# Designing a minibinder against a Pseudidiomarina chalcone isomerase domain

A binder at this site had to cover exposed aromatic and aliphatic side chains while also accommodating the charged residues beside them, which are costly to strip of water. The target was a chalcone isomerase domain-containing protein from Pseudidiomarina, and the starting design was a helical minibinder of 80 residues. All structures and outcomes described here were predicted by a model, and none came from an experiment.

Target sequence: MKALATILLLAPASVMAACNPPVTTDMQQVGSTRLSVLFWDLYDAELLTDSGSYDNYEQRALRLTYLRDIESAELVESTREEWQRLNIEITEQHEQWLDRLNSIWPDITEGDCLLLVENNAGHGVFYNGQGKLGSIENQTFTDQFFAIWLDKDSRFKDERDELLGVNQ

Starting binder sequence: SEKEKAEKLKKLFKEGKVSVRLLKSLIKFIVKKGKNPSQLRILARAARLLQKDYPENEEIKELAEFADEQLKENGIEPPD

In silico complex, binder last:
Amino acid sequence: MKALATILLLAPASVMAACNPPVTTDMQQVGSTRLSVLFWDLYDAELLTDSGSYDNYEQRALRLTYLRDIESAELVESTREEWQRLNIEITEQHEQWLDRLNSIWPDITEGDCLLLVENNAGHGVFYNGQGKLGSIENQTFTDQFFAIWLDKDSRFKDERDELLGVNQ
Amino acid sequence: SEKEKAEKLKKLFKEGKVSVRLLKSLIKFIVKKGKNPSQLRILARAARLLQKDYPENEEIKELAEFADEQLKENGIEPPD
């Protein structure tokens, strides 16, 4: 059992695909959902907070586990489109944020994750399964990114309820 | 059926629940996996249905052309 176990222990590298950096160790899941279109599963999402509730938290995180390949440019343009759908005007500052996202987000392969953590300063910090990708040091960015799923006018209303734990 | 599923995709598009970007991304994913000609035909048919309803929409025209190109490049029979 001893020497051969080295290869088998390395097989759990699949655990390293999860976005589980130390900053989330003490966070608790509020809820989770899967976004699907017909028979295509697009991603799994989990909302995490330090308290396990969205009514009372100091830190929040959104973990996305993608169920299909997506180019990073498509993620950036999707973000722009969802902001526009929420009636958020795309200003010069938004364009700078989108350019930053384009520089820090890798292309997604099926099974990859992307994690957004709001730190105590309100900065949005992104991670994937390999580590920290970068940050956007702005509370408004962080709020508007979470709003894509969590705003009352989000087009993902069922998913929002599941993320918020309403249907538990 | 493939036709029924394509009609459902068109309905979801009109309801704002799917976008041209998502449909194009799904086509790319299906082609990369090298599987499921039926799914590619469903997407191609949906793109054609949308093009018929939105004939002046350049993004939809490009989506329909892209889907048809992918069918041809992969030797897949086009939708009826």

The target's V37, L38, F39, W40 and L42 formed a hydrophobic patch across strand and loop, which binder helices 1, 2 and 3 surrounded. Helix 2 also faced the target's R68 and an acidic surface made of D69, E71 and E110 in loops and E74, E77 and E81 on a helix. The loop between binder helices 1 and 2 lay near target R85 and R155.

Each trial applied substitutions to the running best, initially the starting design, and was compared with it.

## The hydrophobic patch and its charged rim

Trial 1 made L22I/Q39Y. Binder L22 in helix 2 had rested on target L42, while Q39 in helix 3 lay against target F39 and W40 and hydrogen-bonded to the latter. The variant ranked far lower. The tyrosine kept both aromatic contacts without the hydrogen bond, and I22 only grazed the target. Either loss could have been responsible.

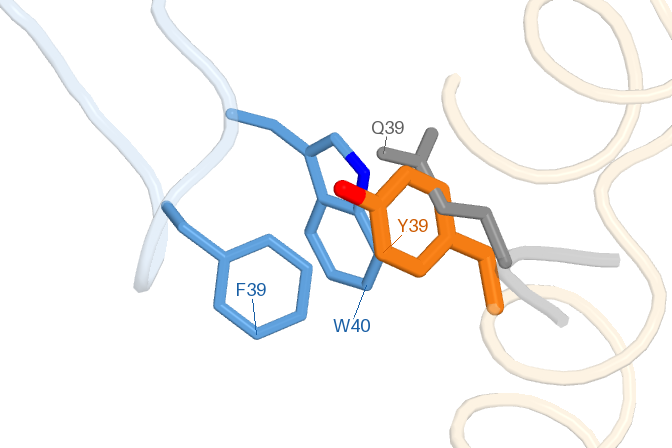
Q39Y is shown with the old side chain in gray, the new one in orange, and target F39 and W40 in blue. These views use one predicted model apiece and draw its polar contacts as dashes; the text goes by what most predictions agree on, which may be fewer bonds.

In trial 2, L26V/K33M changed two helix 2 residues: a leucine against target W40 and a lysine paired with target E110. This was predicted to be severely damaging. The binder could not be placed reliably, so a gap beside W40 and a missing salt bridge were only plausible explanations.

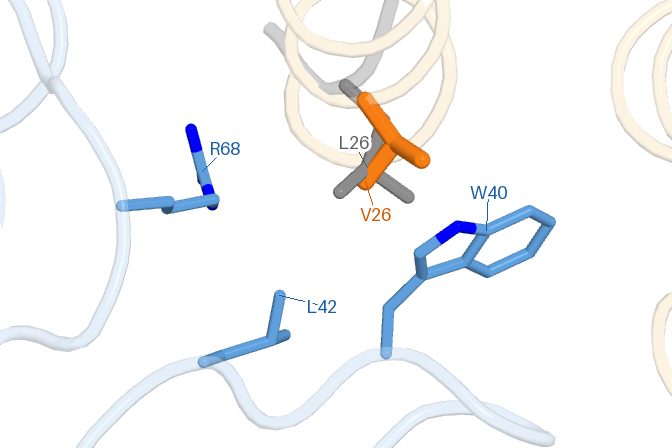
L26V is shown with target W40, L42 and R68.

Trial 3 combined L9I/K28R/F29V. L9 in helix 1 had touched target L38 and W40. In helix 2, K28 had formed salt bridges with target E71 and E74, and F29 had covered target R68, D69 and E110. The design scored far below the running best and had no dependable binding geometry. Two new beta-branched residues may have suited the helices poorly.

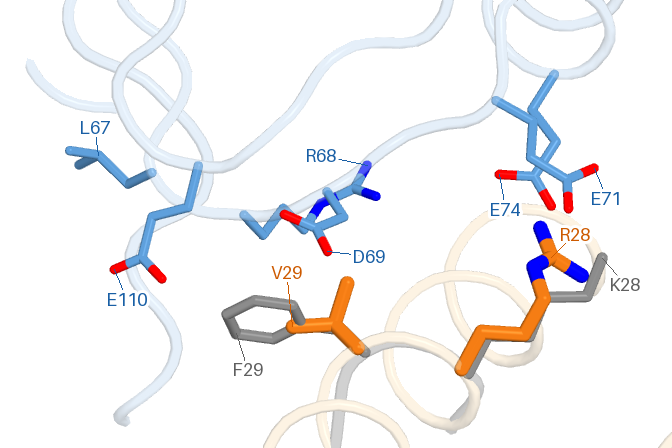
F29V and K28R are overlaid on the earlier pose beside target L67, R68, D69, E71, E74 and E110.

K28T/I42R, in trial 4, replaced that same lysine and a helix 3 isoleucine lying on target F39. The result was far inferior by the score, and its placement was uncertain. Removing a positive charge near glutamates or adding one against a phenyl ring might each have been costly.

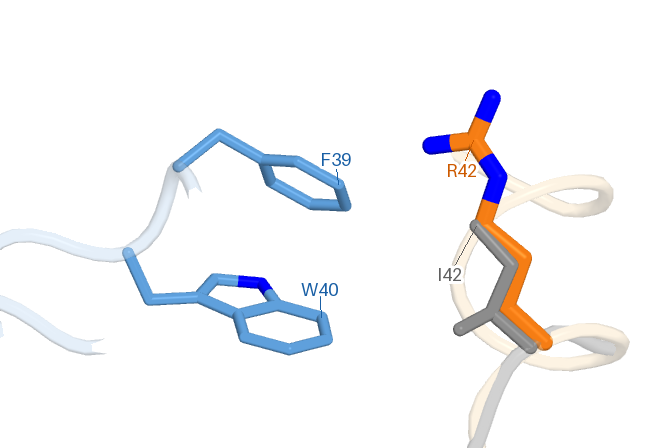
I42R is overlaid on the earlier pose beside target F39 and W40.

Trial 5 made L9W/K28A, at the leucine touching target L38 and W40 and the lysine bridging target E71 and E74. It ranked much lower. W9 additionally reached target V37, but A28 held no stable contact, and target W40 lost both its hydrogen bond to binder Q39 and its contact with L43. The bulky indole may have disturbed that cluster, although the lost salt bridges could also have mattered.

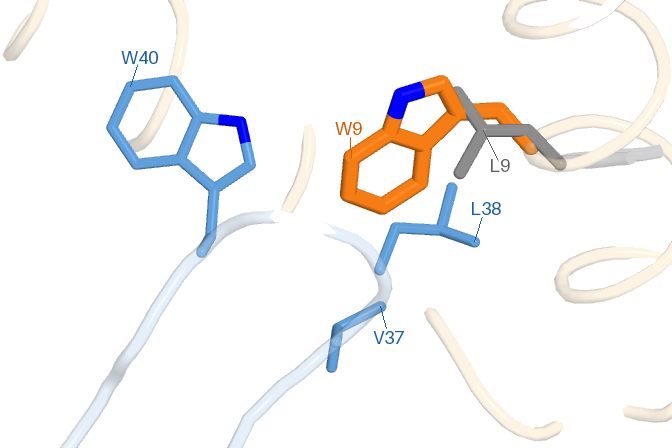
L9W is shown with target V37, L38 and W40.

In trial 6, L22I/L43V altered the leucine on target L42 and a helix 3 leucine on target W40. The pair scored below the running best. V43 still met W40, and the binder loop gained polar contacts with target R155 and D158, but I22 again made only glancing contact. Branching near the backbone probably fitted position 22 less well.

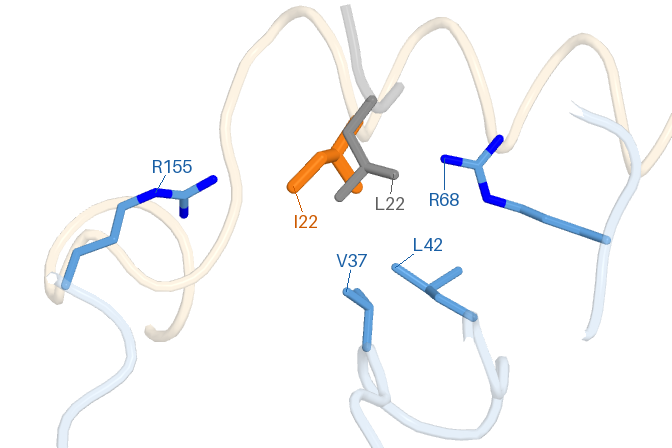
L22I is shown with target V37, L42, R68 and R155.

Trial 7, L9M/Q39R/L43V, changed three residues that all touched target W40. It was predicted to be highly damaging. M9 and V43 retained their predecessors' partners, whereas R39 touched only target F39. Losing the glutamine's packing and hydrogen bond to W40 was a likely contributor, though it was not tested alone.

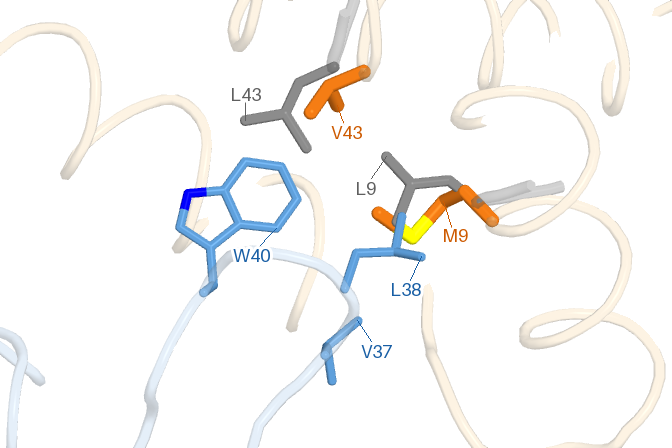
L9M and L43V are shown with target V37, L38 and W40.

## The acidic surface and the flanks of the patch

Trial 8 introduced L12F/R21K. L12 in helix 1 had brushed target V37, while R21 in helix 2 lay along target E74 and E77 and formed a salt bridge with E81. The pair was predicted to be tolerated, ranking about level, and was not carried forward. F12 settled on target V37 and L38, and K21 kept the packing without the salt bridge. The effects may have been small or may have cancelled.

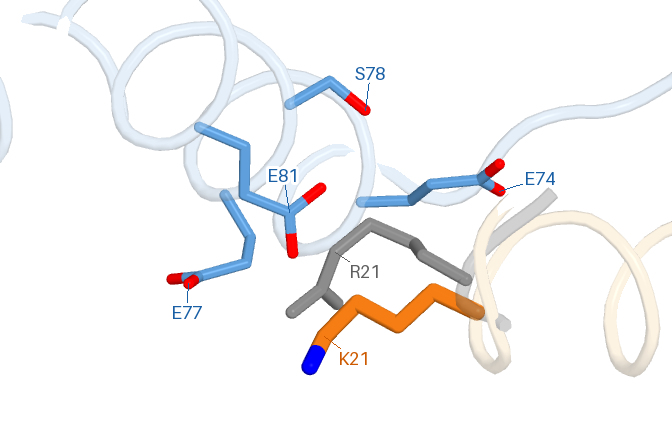
R21K is shown with target E74, E77, S78 and E81.

In trial 9, K5L/K33Y replaced a helix 1 lysine against target F39 and the lysine paired with target E110. The variant was inferior by the score. L5 touched target L38 as well as F39, and Y33 lay against target D69 with a hydrogen bond. These gains perhaps failed to repay the lost charge pair.

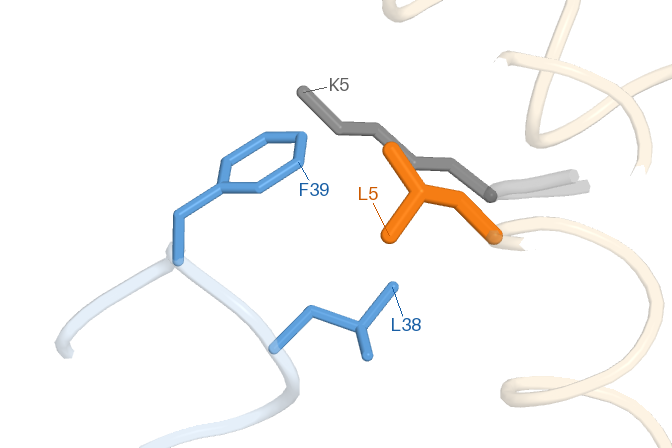
K5L is shown with target L38 and F39.

Trial 10 applied L22W/L43V to the leucines on target L42 and W40. It scored far below the running best. W22 reached target V37 and L42, and V43 stayed on W40, so the contacts did not explain the drop. Since trial 6 shared L43V, tryptophan appeared to suit position 22 even less than isoleucine.

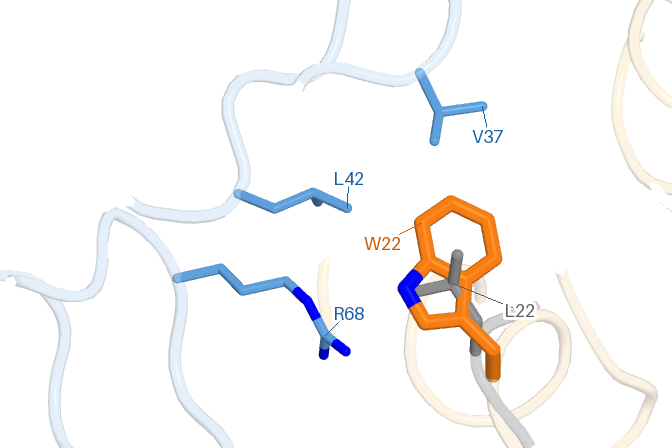
L22W is shown with target V37, L42 and R68.

L12Y/R21S/L26M, in trial 11, changed the leucine near target V37, the arginine on the target's acidic helix and a leucine on target W40. The design ranked far lower. Y12 met target V37 and L38, and M26 remained on W40, but S21 scarcely reached the target. Serine may have been too short, though the other substitutions could have contributed.

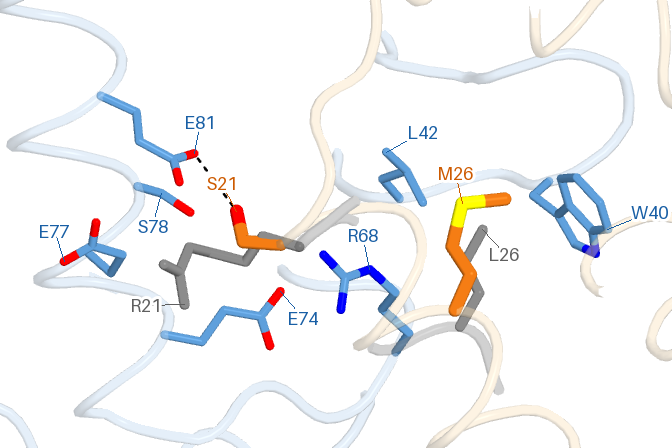
R21S and L26M are shown with target W40, L42, R68, E74, E77, S78 and E81.

Trial 12 made K17L/R21M. The backbone of binder loop residue K17 had hydrogen-bonded to target R155, and R21 had engaged target E74, E77 and E81. The pair was predicted to be advantageous and became the running best. L17 leaned on R155, and M21 lay across target A73, E74 and E77. Charged side chains have nonpolar stems, and covering these may have outweighed the lost polar contacts. Neither substitution was isolated.

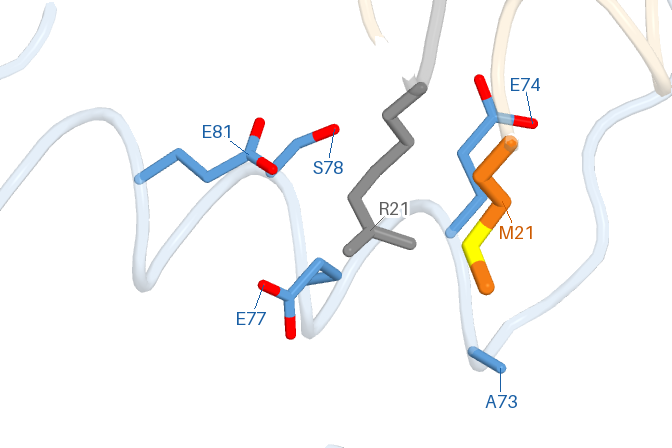
R21M is shown with target A73, E74, E77, S78 and E81.

## Around target W40 and the binder loop

Trial 13 added K5D/F29M/I30T. K5 had touched target F39, F29 had covered target R68, D69 and E110, and I30 in helix 2 had rested on target W40. This design scored above the running best and replaced it. D5 stayed on F39, M29 lay against W40 and R68, and T30 hydrogen-bonded to W40. Hydrogen bonds from binder Q39 to W40 and from S25 to target E74 disappeared. Threonine may have taken over as the tryptophan's polar partner, but the gain belonged to the three substitutions together.

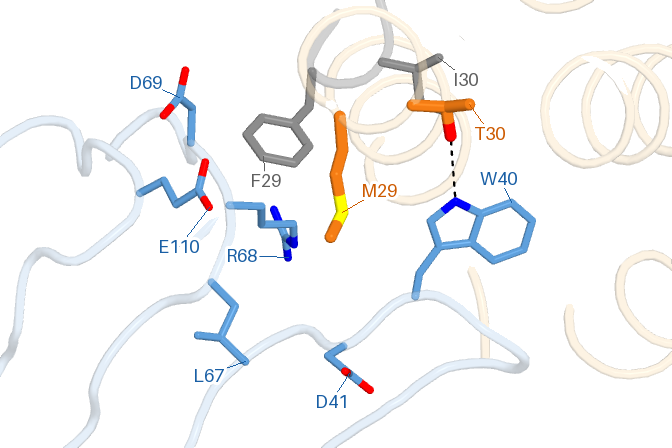
F29M and I30T are shown with target W40, D41, L67, R68, D69 and E110.

In trial 14, L9V/G16S changed the leucine on target L38 and W40 and a loop glycine whose backbone hydrogen-bonded to target R85. The variant ranked lower. V9 hardly reached its partners, and S16 bonded to target E81 instead. Despite some new packing elsewhere, binder L17, M21 and I42 lost contact with target R155, E77 and F39, respectively, and binder K14 approached the similarly charged target R85. This pattern suggested a shift in how the binder sat.

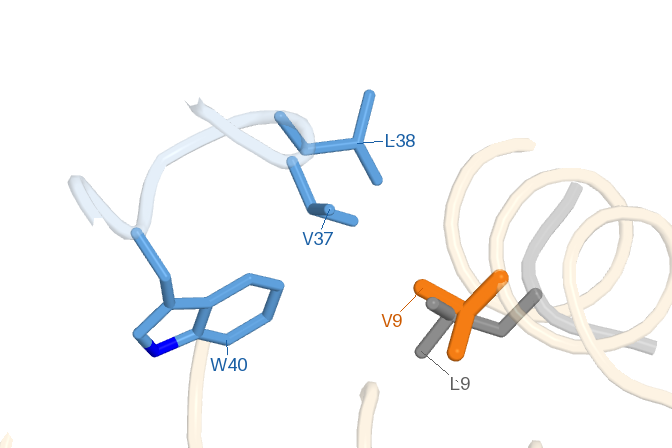
L9V is shown with target V37, L38 and W40.

Trial 15 made L9E/L26I/I42M, at two leucines touching target W40 and the isoleucine on target F39. It was greatly inferior by the score, and no trustworthy arrangement of the complex emerged. A carboxylate facing the hydrophobic patch was a reasonable suspect, as was beta branching at position 26.

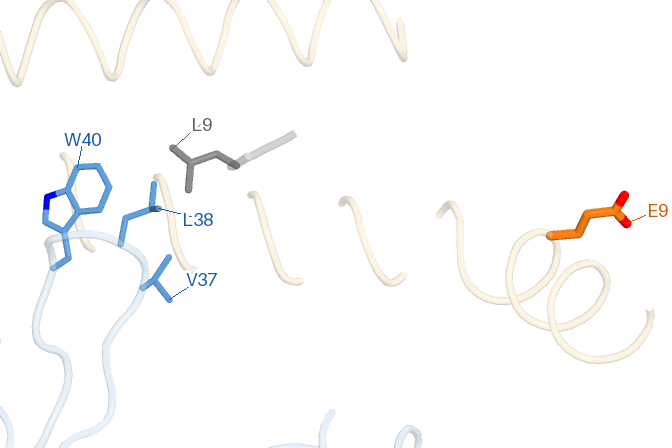
L9E is overlaid on the earlier pose beside target V37, L38 and W40.

In trial 16, L17Q/I42L replaced the residues resting on target R155 and F39. The design scored about the same, leaving the running best unchanged. Q17 lay against R155 and added backbone and side-chain hydrogen bonds, while binder L42 touched target F39 and W40. The extra contacts brought no evident gain, possibly because exposed hydrogen bonds compete with water.

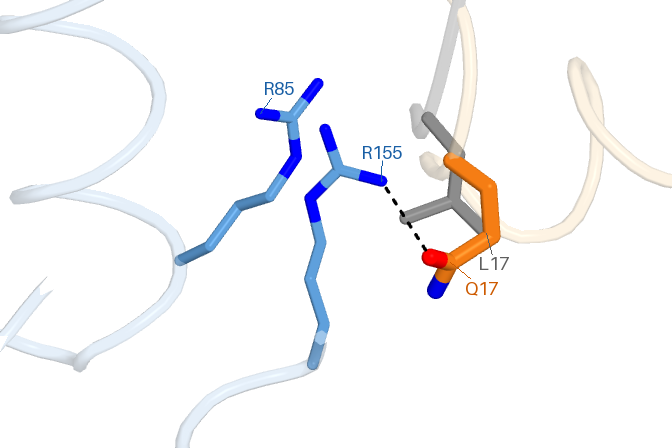
L17Q is shown with target R85 and R155.

## The whole interface

The best design came from trial 13 and carried K5D/K17L/R21M/F29M/I30T. It ranked far higher than the start, and its interface was predicted with confidence.

Final binder sequence: SEKEDAEKLKKLFKEGLVSVMLLKSLIKMTVKKGKNPSQLRILARAARLLQKDYPENEEIKELAEFADEQLKENGIEPPD

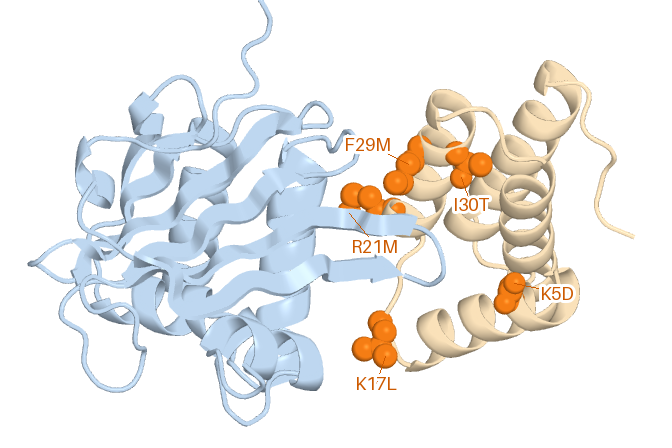
The final complex is shown with the target in pale blue, the binder in pale orange, and side chains that differ from the start as orange spheres.

The predictions favored enclosing target W40 with leucines at binder positions 9, 26 and 43, alongside Q39, and giving it a hydrogen-bond partner, finally T30 accompanied by M29. Binder L22 covered target L42, and I42 covered target F39. At the charged rim, the favored design placed methionine at position 21 along the target glutamates and leucine at 17 against target R155, although Q17 was tolerated together with I42L. It also retained S25 for target R68, G16 for R85, and K32 and K33 for salt bridges to D69 and E110.

The predictions disfavored every variant that replaced binder L9, L22, L26, K28, K33, Q39 or L43, even with a similar side chain. Those substitutions always came with others, so their individual costs remained uncertain. Taken together, they argued against beta-branched, oversized or charged replacements for the leucines on the hydrophobic patch, against removing the lysines facing the acidic loops, and against leaving target W40 without a polar partner.